Researcher: What kind of surface does this antibody Fv cover on its target, a bacterial cytoplasmic protein?

The target sequence: MDPTLIKAAINQVMPFGKYAGRRLFHLPEPYLVWFHKQGFPESKLGEQLALMYEIKLNGLESVVEPLLDDD

The starting heavy and light chains: VH: QVQLVQSGAEVKKPGASVKVSCKASGYTFFDYLINWMRQAPGQGLEWMGWIDNDDGDTTYADKFQGRVTFTLDTSISTAYMELSRLRSDDTAVYYCARDEFGALGILEYWGQGTLVTVSS VL: DVVMTQSPLSLPVTLGQPASISCRSSQSFLNPNVPTALHWYLQKPGQSPQLLIYLVSNRASGVPDRFSGSGSGTDFTLKISRVEAEDVGVYYCMQLSGSTSTFGQGTKLEIK

The predicted pose of the binder on its target:
């Protein structure tokens, strides 16, 4: 996967809902699982949520964590 | 079937508090949120906030911050809304509605409403 | 805070004719990368509100296909292709931005 696409996804801020304001990297796994079950939105945000779901599913958080922007 | 049943009508004096209940049935209470709305007589709907049934986390609309409290009794699958320092313009029908775990504001199931009257 | 402005506030319609209700947001939803959390509810006389349309254009379960939603940016529309007697009531748009929601002031649909 292109590191630029990964960096953009994990740093994307969730724009709505219960975890609005969190970067997608910090979304709880059950929340991403819920989206997976419902179907991810057909949008760039939806693609980024799906990528973050795959990162958590495969245990790759520590691999991608260096790409997080500074707080 | 999914059902939200609210407590009965209340009459209160200015300065008092009211606590409205919303008992859920037909689904796993912890997997959802409860939103609270109100509607003054002849007026539109007004969103008051939500509570997450899993962990009790809350968000309140700015207008109600400091006067409203949402709580849960998970042993009986019930959510509560308490509004303090009541004024005559708090007279309204109060509604609870179920929100999905995703918290997208898609409110498919509503309680029947609870009339709260604040009389001078 | 986001303000949702509906028009018209009162909508008398001849039975069988189309109806159109507008909802305008004070905050733009022109980001094509993010779905818009804008929903429509109907409150029939003496009843609790019921969900009609969610996420701009998706009909809720059991909602007839004569109801449709559309829009983007700041402007959203609910259309009824042929008004029936059961459609009488007050229509509300609702948006979710961040963790908070706001309703429009409502549009009262009446049969002429």
């Amino acid at each position: 996967m292109d590191p630029t696409l990964i960096k953009a996804a994990i740093n994307q801020v969730m724009p709505f809902g219960k975890y609005a304001g969190r970067r997608l990297f910090h979304l709880p796994e059950p929340y991403l699982v819920w989206f997976h079950k419902q179907g991810f939105p057909e949008s760039k945000l939806g693609e980024q949520l799906a990528l973050m779901y795959e990162i958590k599913l495969n245990g790759l958080e520590s691999v991608v964590e260096p790409l997080l922007d500074d707080d | 079937q999914v059902q939200l049943v609210q407590s009965g009508a209340e009459v209160k004096k200015p300065g008092a508090s009211v606590k409205v209940s919303c008992k859920a049935s037909g689904y796993t209470f912890f997997d959802y949120l409860i939103n609270w709305m109100r509607q003054a007589p002849g007026q539109g709907l007004e969103w008051m906030g939500w509570i997450d049934n899993d962990d009790g986390d809350t968000t309140y609309a700015d207008k109600f911050q400091g006067r409203v409290t949402f709580t849960l009794d998970t042993s009986i699958s019930t959510a509560y809304m308490e509004l303090s320092r009541l004024r005559s313009d708090d007279t309204a029908v109060y509604y609870c509605a179920r929100d999905e775990f995703g918290a997208l504001g898609i409110l498919e199931y509503w309680g029947q409403g609870t009339l709260v009257t604040v009389s001078s | 805070d986001v303000v949702m402005t509906q028009s018209p506030l009162s909508l008398p319609v001849t039975l069988g004719q189309p109806a159109s209700i507008s909802c305008r947001s004070s905050q733009s939803f022109l980001n094509p990368n993010v779905p818009t959390a804008l929903h429509w509810y109907l409150q029939k006389p003496g009843q609790s509100p019921q969900l009609l349309i969610y996420l701009v254009s998706n009909r809720a379960s059991g909602v007839p296909d004569r109801f449709s939603g559309s829009g983007s940016g700041t402007d959203f529309t609910l259309k009824i292709s042929r008004v029936e007697a059961e459609d009488v009531g007050v229509y509300y748009c609702m948006q979710l931005s961040g963790s908070t929601s706001t309703f429009g002031q409502g549009t009262k649909l009446e049969i002429k």

Modeller: It covers a largely hydrophobic patch of loops and helices. One target loop presents P15, F16, G17 and the charged K18, a helix supplies P30, Y31 and W34, and P41, K44 and L45 meet the light chain. Numbering is sequential along each chain, not by an antibody scheme. All the structures and binding outcomes here are computed predictions, not measurements.

Researcher: The first step is heavy G102K, in CDR-H3, where the glycine backbone hydrogen-bonds to target Y31. What happens?

Modeller: It comes out behind the start in the prediction. The variant cannot be placed reliably on the target, so I can only infer that a long, charged side chain fits poorly where the loop approaches so closely.

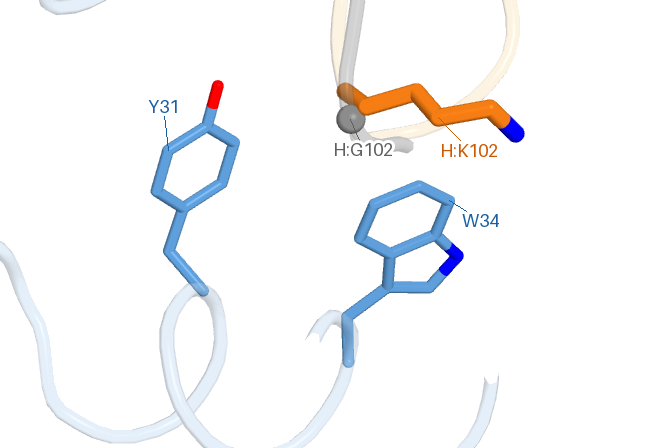
Heavy G102K is shown with the old residue in gray, the new side chain in orange and target Y31 and W34 in blue. In every panel, a dashed line is a polar contact in that particular model; the description keeps to bonds found in a majority of the models.

Researcher: And light L96Q? That CDR-L3 leucine rests against target F16.

Modeller: It is expected to hurt, so the start remains the running best. No trustworthy pose emerges, but a polar amide is plausibly a poorer partner for a phenyl ring than leucine is.

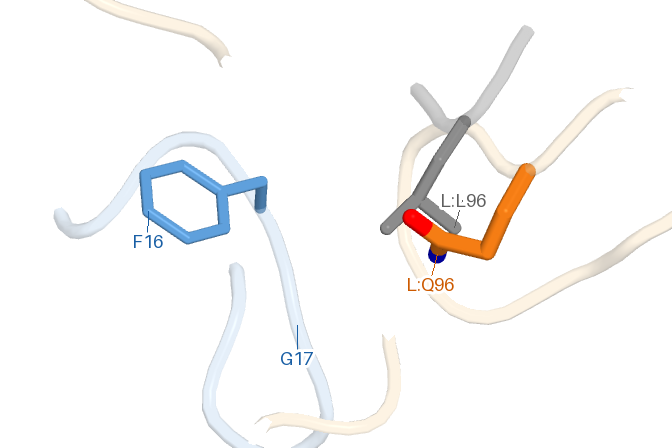
Light L96Q is shown with target F16 and G17.

Researcher: What about heavy L104Y, at a CDR-H3 leucine that touches target F16 and W34?

Modeller: That is predicted to improve binding greatly, and it becomes the running best. Tyrosine keeps those partners and also reaches target F35, so its larger ring probably fills the aromatic patch better. The loop's hydrogen bonds adjust too: heavy E100 gains one to target W34, and heavy G102 trades its bond to target Y31 for one to the K18 backbone.

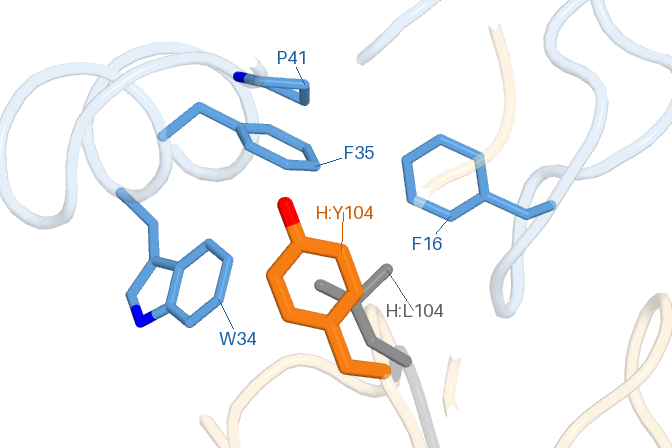
Heavy L104Y is shown with target F16, W34, F35 and P41.

Researcher: Heavy D31, in CDR-H1, has no consistent contact with the target. How does D31N fare?

Modeller: It comes out about level in the prediction and is not carried forward. The asparagine only grazes target K18 and P30. Heavy W50 and D52 gain packing against K18, apparently to little effect.

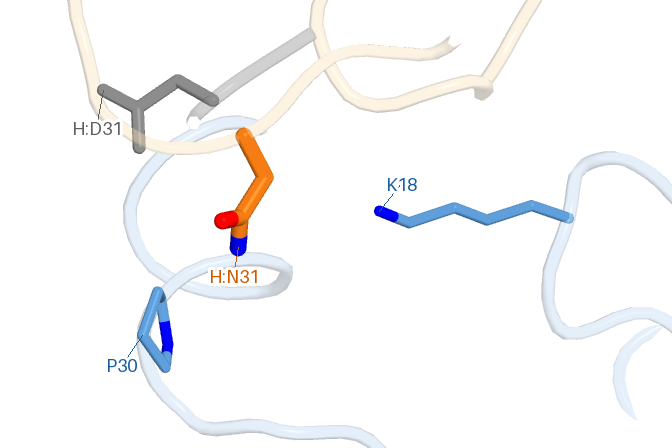
Heavy D31N is shown with target K18 and P30.

Researcher: Heavy D52, in CDR-H2, forms a salt bridge with target K18. What does D52W do?

Modeller: It is expected to hurt badly. The pose shifts, with tryptophan lying against target G17, K18 and Y31, while heavy D54 takes up a salt bridge to K18. Heavy L33 loses its contact with that lysine, and heavy E100 its hydrogen bond to target W34. The bulky ring seems a poor exchange for a well-placed negative charge.

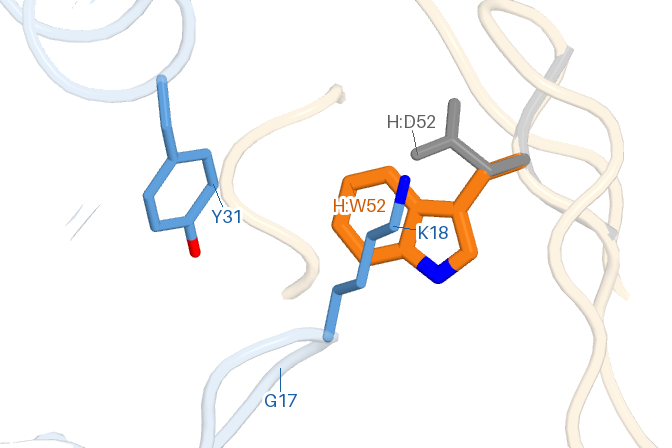
Heavy D52W is shown with target G17, K18 and Y31, with the old binder laid onto the new pose.

Researcher: And heavy D52Y, replacing the same salt-bridging aspartate?

Modeller: This falls far behind the running best in the prediction. Its pose is too uncertain to read, but both aromatic replacements remove the charge and add bulk, and either change could be responsible. The aspartate stays.

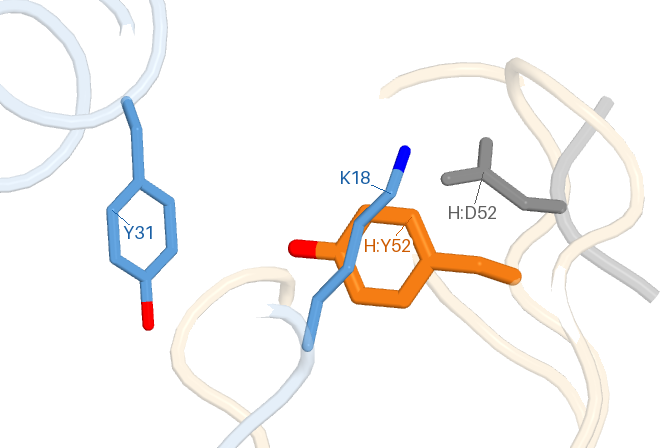
Heavy D52Y is shown with target K18 and Y31.

Researcher: The next step is heavy E100D+I106P, in CDR-H3. E100 packs against target W34 and hydrogen-bonds to it, while I106 has no regular partner on the target. What is the result?

Modeller: The pair is predicted to impair binding severely and is dropped. There is no dependable structure to inspect. Proline could distort the loop by restricting its backbone, but this step alone cannot separate the substitutions.

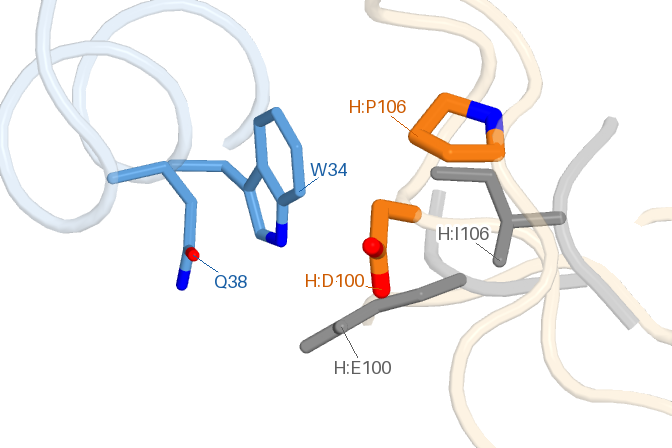
Heavy E100D+I106P is shown with target W34 and Q38.

Researcher: What about heavy E100D alone, shortening that side chain beside target W34?

Modeller: It comes out ahead in the prediction and joins heavy L104Y in the running best. Aspartate still lies against W34, though without the hydrogen bond. Heavy G102 regains its bond to target Y31, heavy W50 meets target K18, and heavy A103 moves from target Y31 to F35. The shorter acid may let the loop settle better. This also points to heavy I106P as the trouble in the previous pair.

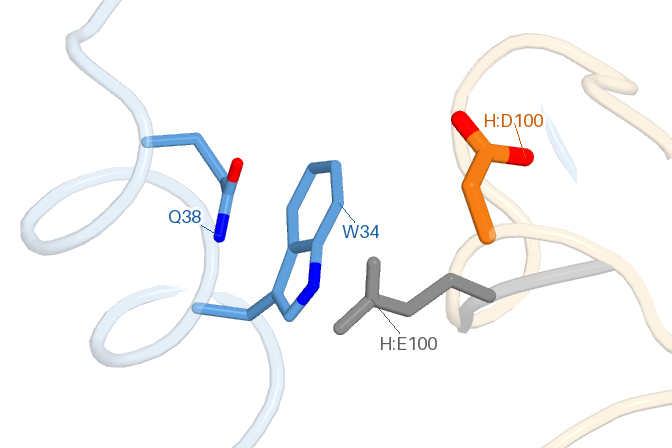
Heavy E100D is shown with target W34 and Q38.

Researcher: The backbone of heavy G102 now bonds to target Y31 and the K18 backbone. How does G102S compare?

Modeller: The prediction puts it far behind, with no reliable pose. Since both a small serine and a long lysine do poorly here, the loop probably needs either glycine's unusual backbone angles or the room left by having no side chain.

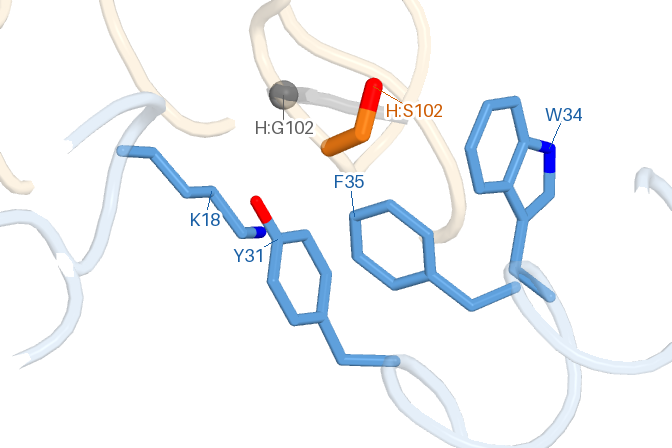
Heavy G102S is shown with target K18, Y31, W34 and F35, with the variant laid onto the earlier design's pose.

Researcher: In CDR-L1, light P35 sits against target F16 and P41. What does P35A do?

Modeller: It is predicted to impair binding and is not kept. Alanine touches the same residues, and although heavy F101 loses target P30, other contacts appear, so the contacts do not explain the result. Proline's stiffness may help hold the loop in shape.

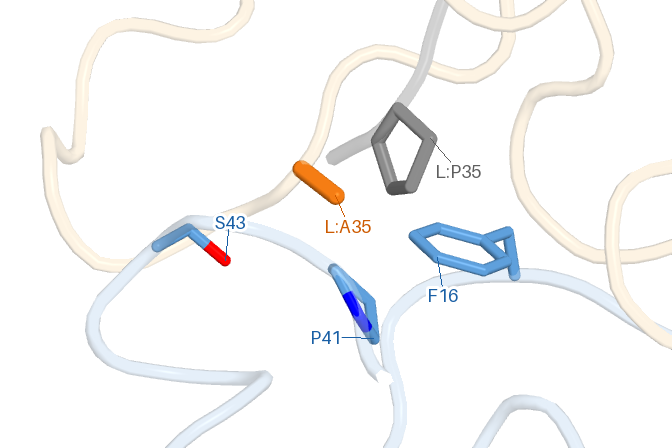
Light P35A is shown with target F16, P41 and S43.

Researcher: And light G98Q? This CDR-L3 glycine makes a backbone-to-backbone hydrogen bond with target G17.

Modeller: A large loss of binding is predicted. Glutamine makes no lasting contact with the target, so that bond is gone. Heavy G102 also loses its bond to target Y31, and heavy A103 its contact with target F35. Glycine likely allows a close approach of the backbones that glutamine prevents.

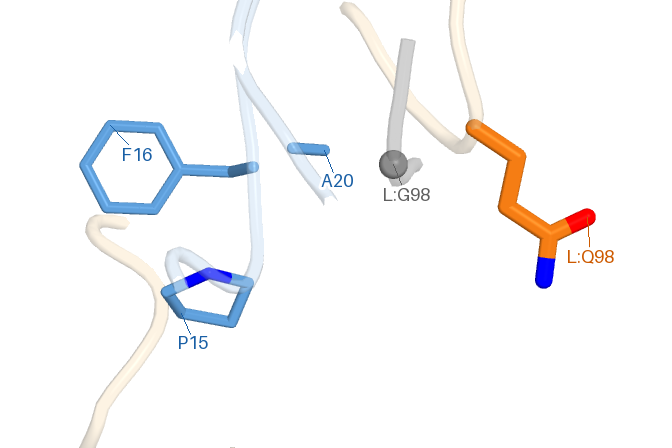
Light G98Q is shown with target P15, F16 and A20.

Researcher: Light V34, in CDR-L1, touches target P15 and F16. What happens with V34I?

Modeller: Predicted binding is essentially unchanged, so valine stays. Isoleucine keeps target P15 and exchanges F16 for L45, while light N33 gains a backbone bond to L45. It looks like an even trade between similar hydrophobic contacts.

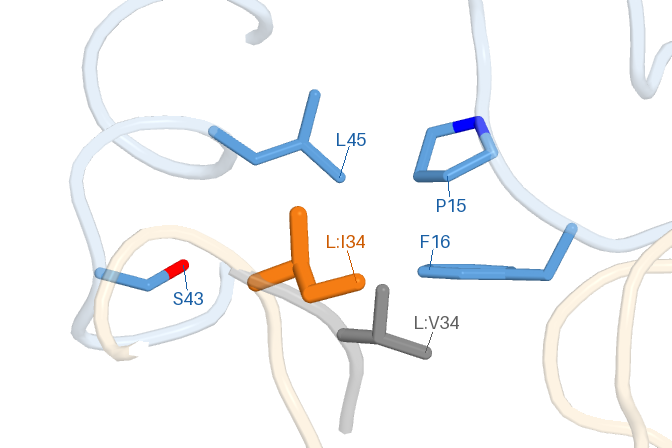
Light V34I is shown with target P15, F16, S43 and L45.

Researcher: Heavy Y104 lies against target F16, W34 and F35. How does Y104M do?

Modeller: It is expected to hurt a great deal. Methionine retains only F16, and heavy G102 loses its backbone bond to target K18. A new salt bridge from heavy D55 to K18 apparently does not compensate. Together with the leucine at the start, this suggests that a broad ring suits the site better than a nonaromatic hydrophobic chain.

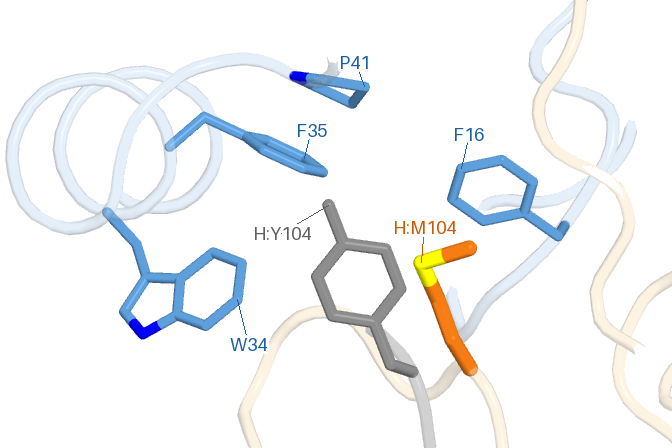
Heavy Y104M is shown with target F16, W34, F35 and P41.

Researcher: What about heavy D31N + light A37P? In the running best, heavy D31 just brushes target K18, and light A37, in CDR-L1, has no stable target contact.

Modeller: Together they are expected to help, and both enter the running best. Heavy N31 makes a backbone hydrogen bond to target K18, and light P37 meets target F16. Light L96 also contacts F16, and light N33 and V34 engage target L45, although heavy Y104 loses target W34 and heavy F101 loses target P30. Proline may shape the loop around F16. D31N alone is neutral in an earlier design, but A37P is never tried alone, so neither can take sole credit.

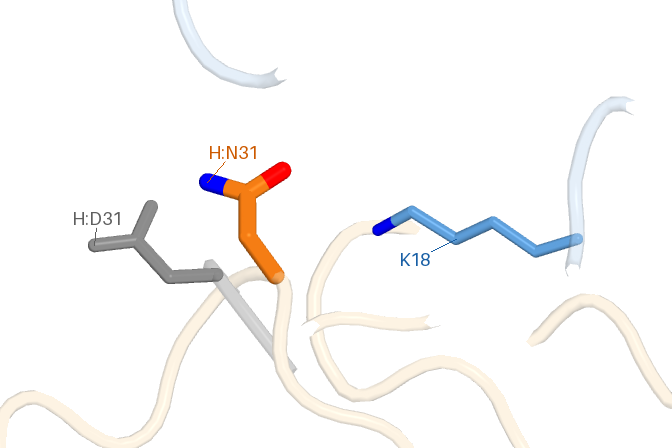
Heavy D31N is shown with target K18.

Researcher: And heavy Y104F + light S99L? The tyrosine now contacts target F16 and F35, and the CDR-L3 serine skims target G17 and A20.

Modeller: That pair lands far behind in the prediction. Phenylalanine keeps F16 and F35, and leucine settles against target K18 and A20. Heavy F101 gains contact with K18, but heavy N31 loses its bond there, and heavy A103 leaves target W34 and F35. The missing hydroxyl, the leucine's bulk or both could be the cause.

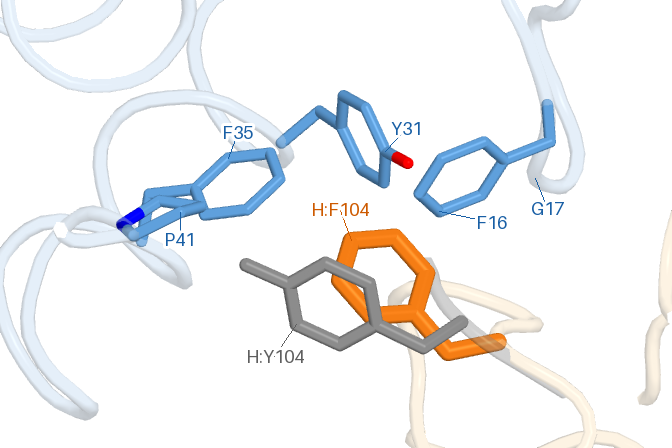
Heavy Y104F is shown with target F16, G17, Y31, F35 and P41.

Researcher: Light L96 rests against target F16. What does L96M do?

Modeller: It is predicted to impair binding sharply. Methionine loses F16 and only grazes target G17, while heavy N31 and G102 lose their hydrogen bonds to target K18 and Y31, respectively. As glutamine also fares poorly here, leucine's branched shape probably matters beyond its hydrophobicity.

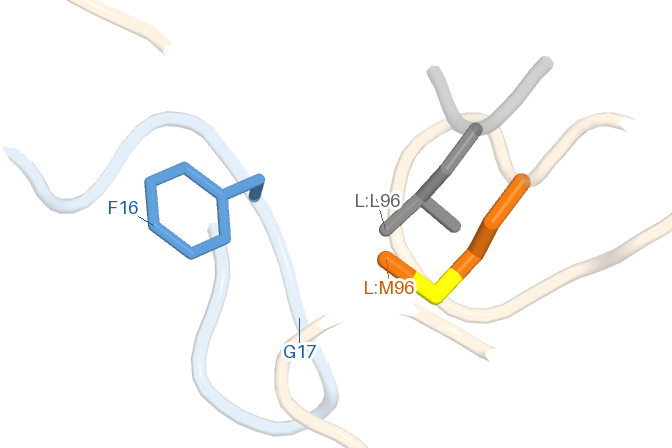
Light L96M is shown with target F16 and G17.

Researcher: Which design is best overall?

Modeller: The one carrying heavy D31N+E100D+L104Y and light A37P. It comes out far ahead of the start in the prediction, and its interface is modelled with confidence.

Its sequences are: VH: QVQLVQSGAEVKKPGASVKVSCKASGYTFFNYLINWMRQAPGQGLEWMGWIDNDDGDTTYADKFQGRVTFTLDTSISTAYMELSRLRSDDTAVYYCARDDFGAYGILEYWGQGTLVTVSS VL: DVVMTQSPLSLPVTLGQPASISCRSSQSFLNPNVPTPLHWYLQKPGQSPQLLIYLVSNRASGVPDRFSGSGSGTDFTLKISRVEAEDVGVYYCMQLSGSTSTFGQGTKLEIK

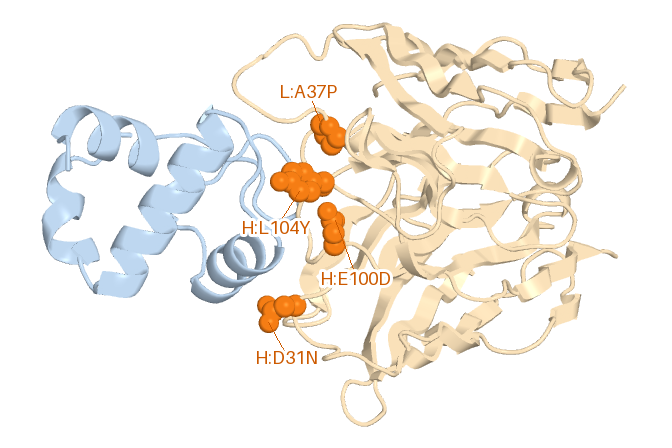
The whole final complex is shown with the target in pale blue, the binder in pale orange and the side chains that differ from the start as orange spheres.

Researcher: So what does this target want from a binder?

Modeller: The predictions favor closely fitted cover for its aromatic residues. Tyrosine at heavy 104 spans target F16 and F35, while leucine at light 96 and prolines at light 35 and 37 gather around F16, though the support for light P37 comes only from a paired step. Beside target W34, aspartate is preferred to glutamate at heavy 100, and light 34 accepts valine or isoleucine.

They also favor aspartate at heavy 52 to pair with target K18, and glycines at heavy 102 and light 98 to bond with the backbone of that same target loop. They argue against adding side chains at those glycines, putting aromatic rings at heavy 52, using methionine at heavy 104 or light 96, and probably placing proline at heavy 106.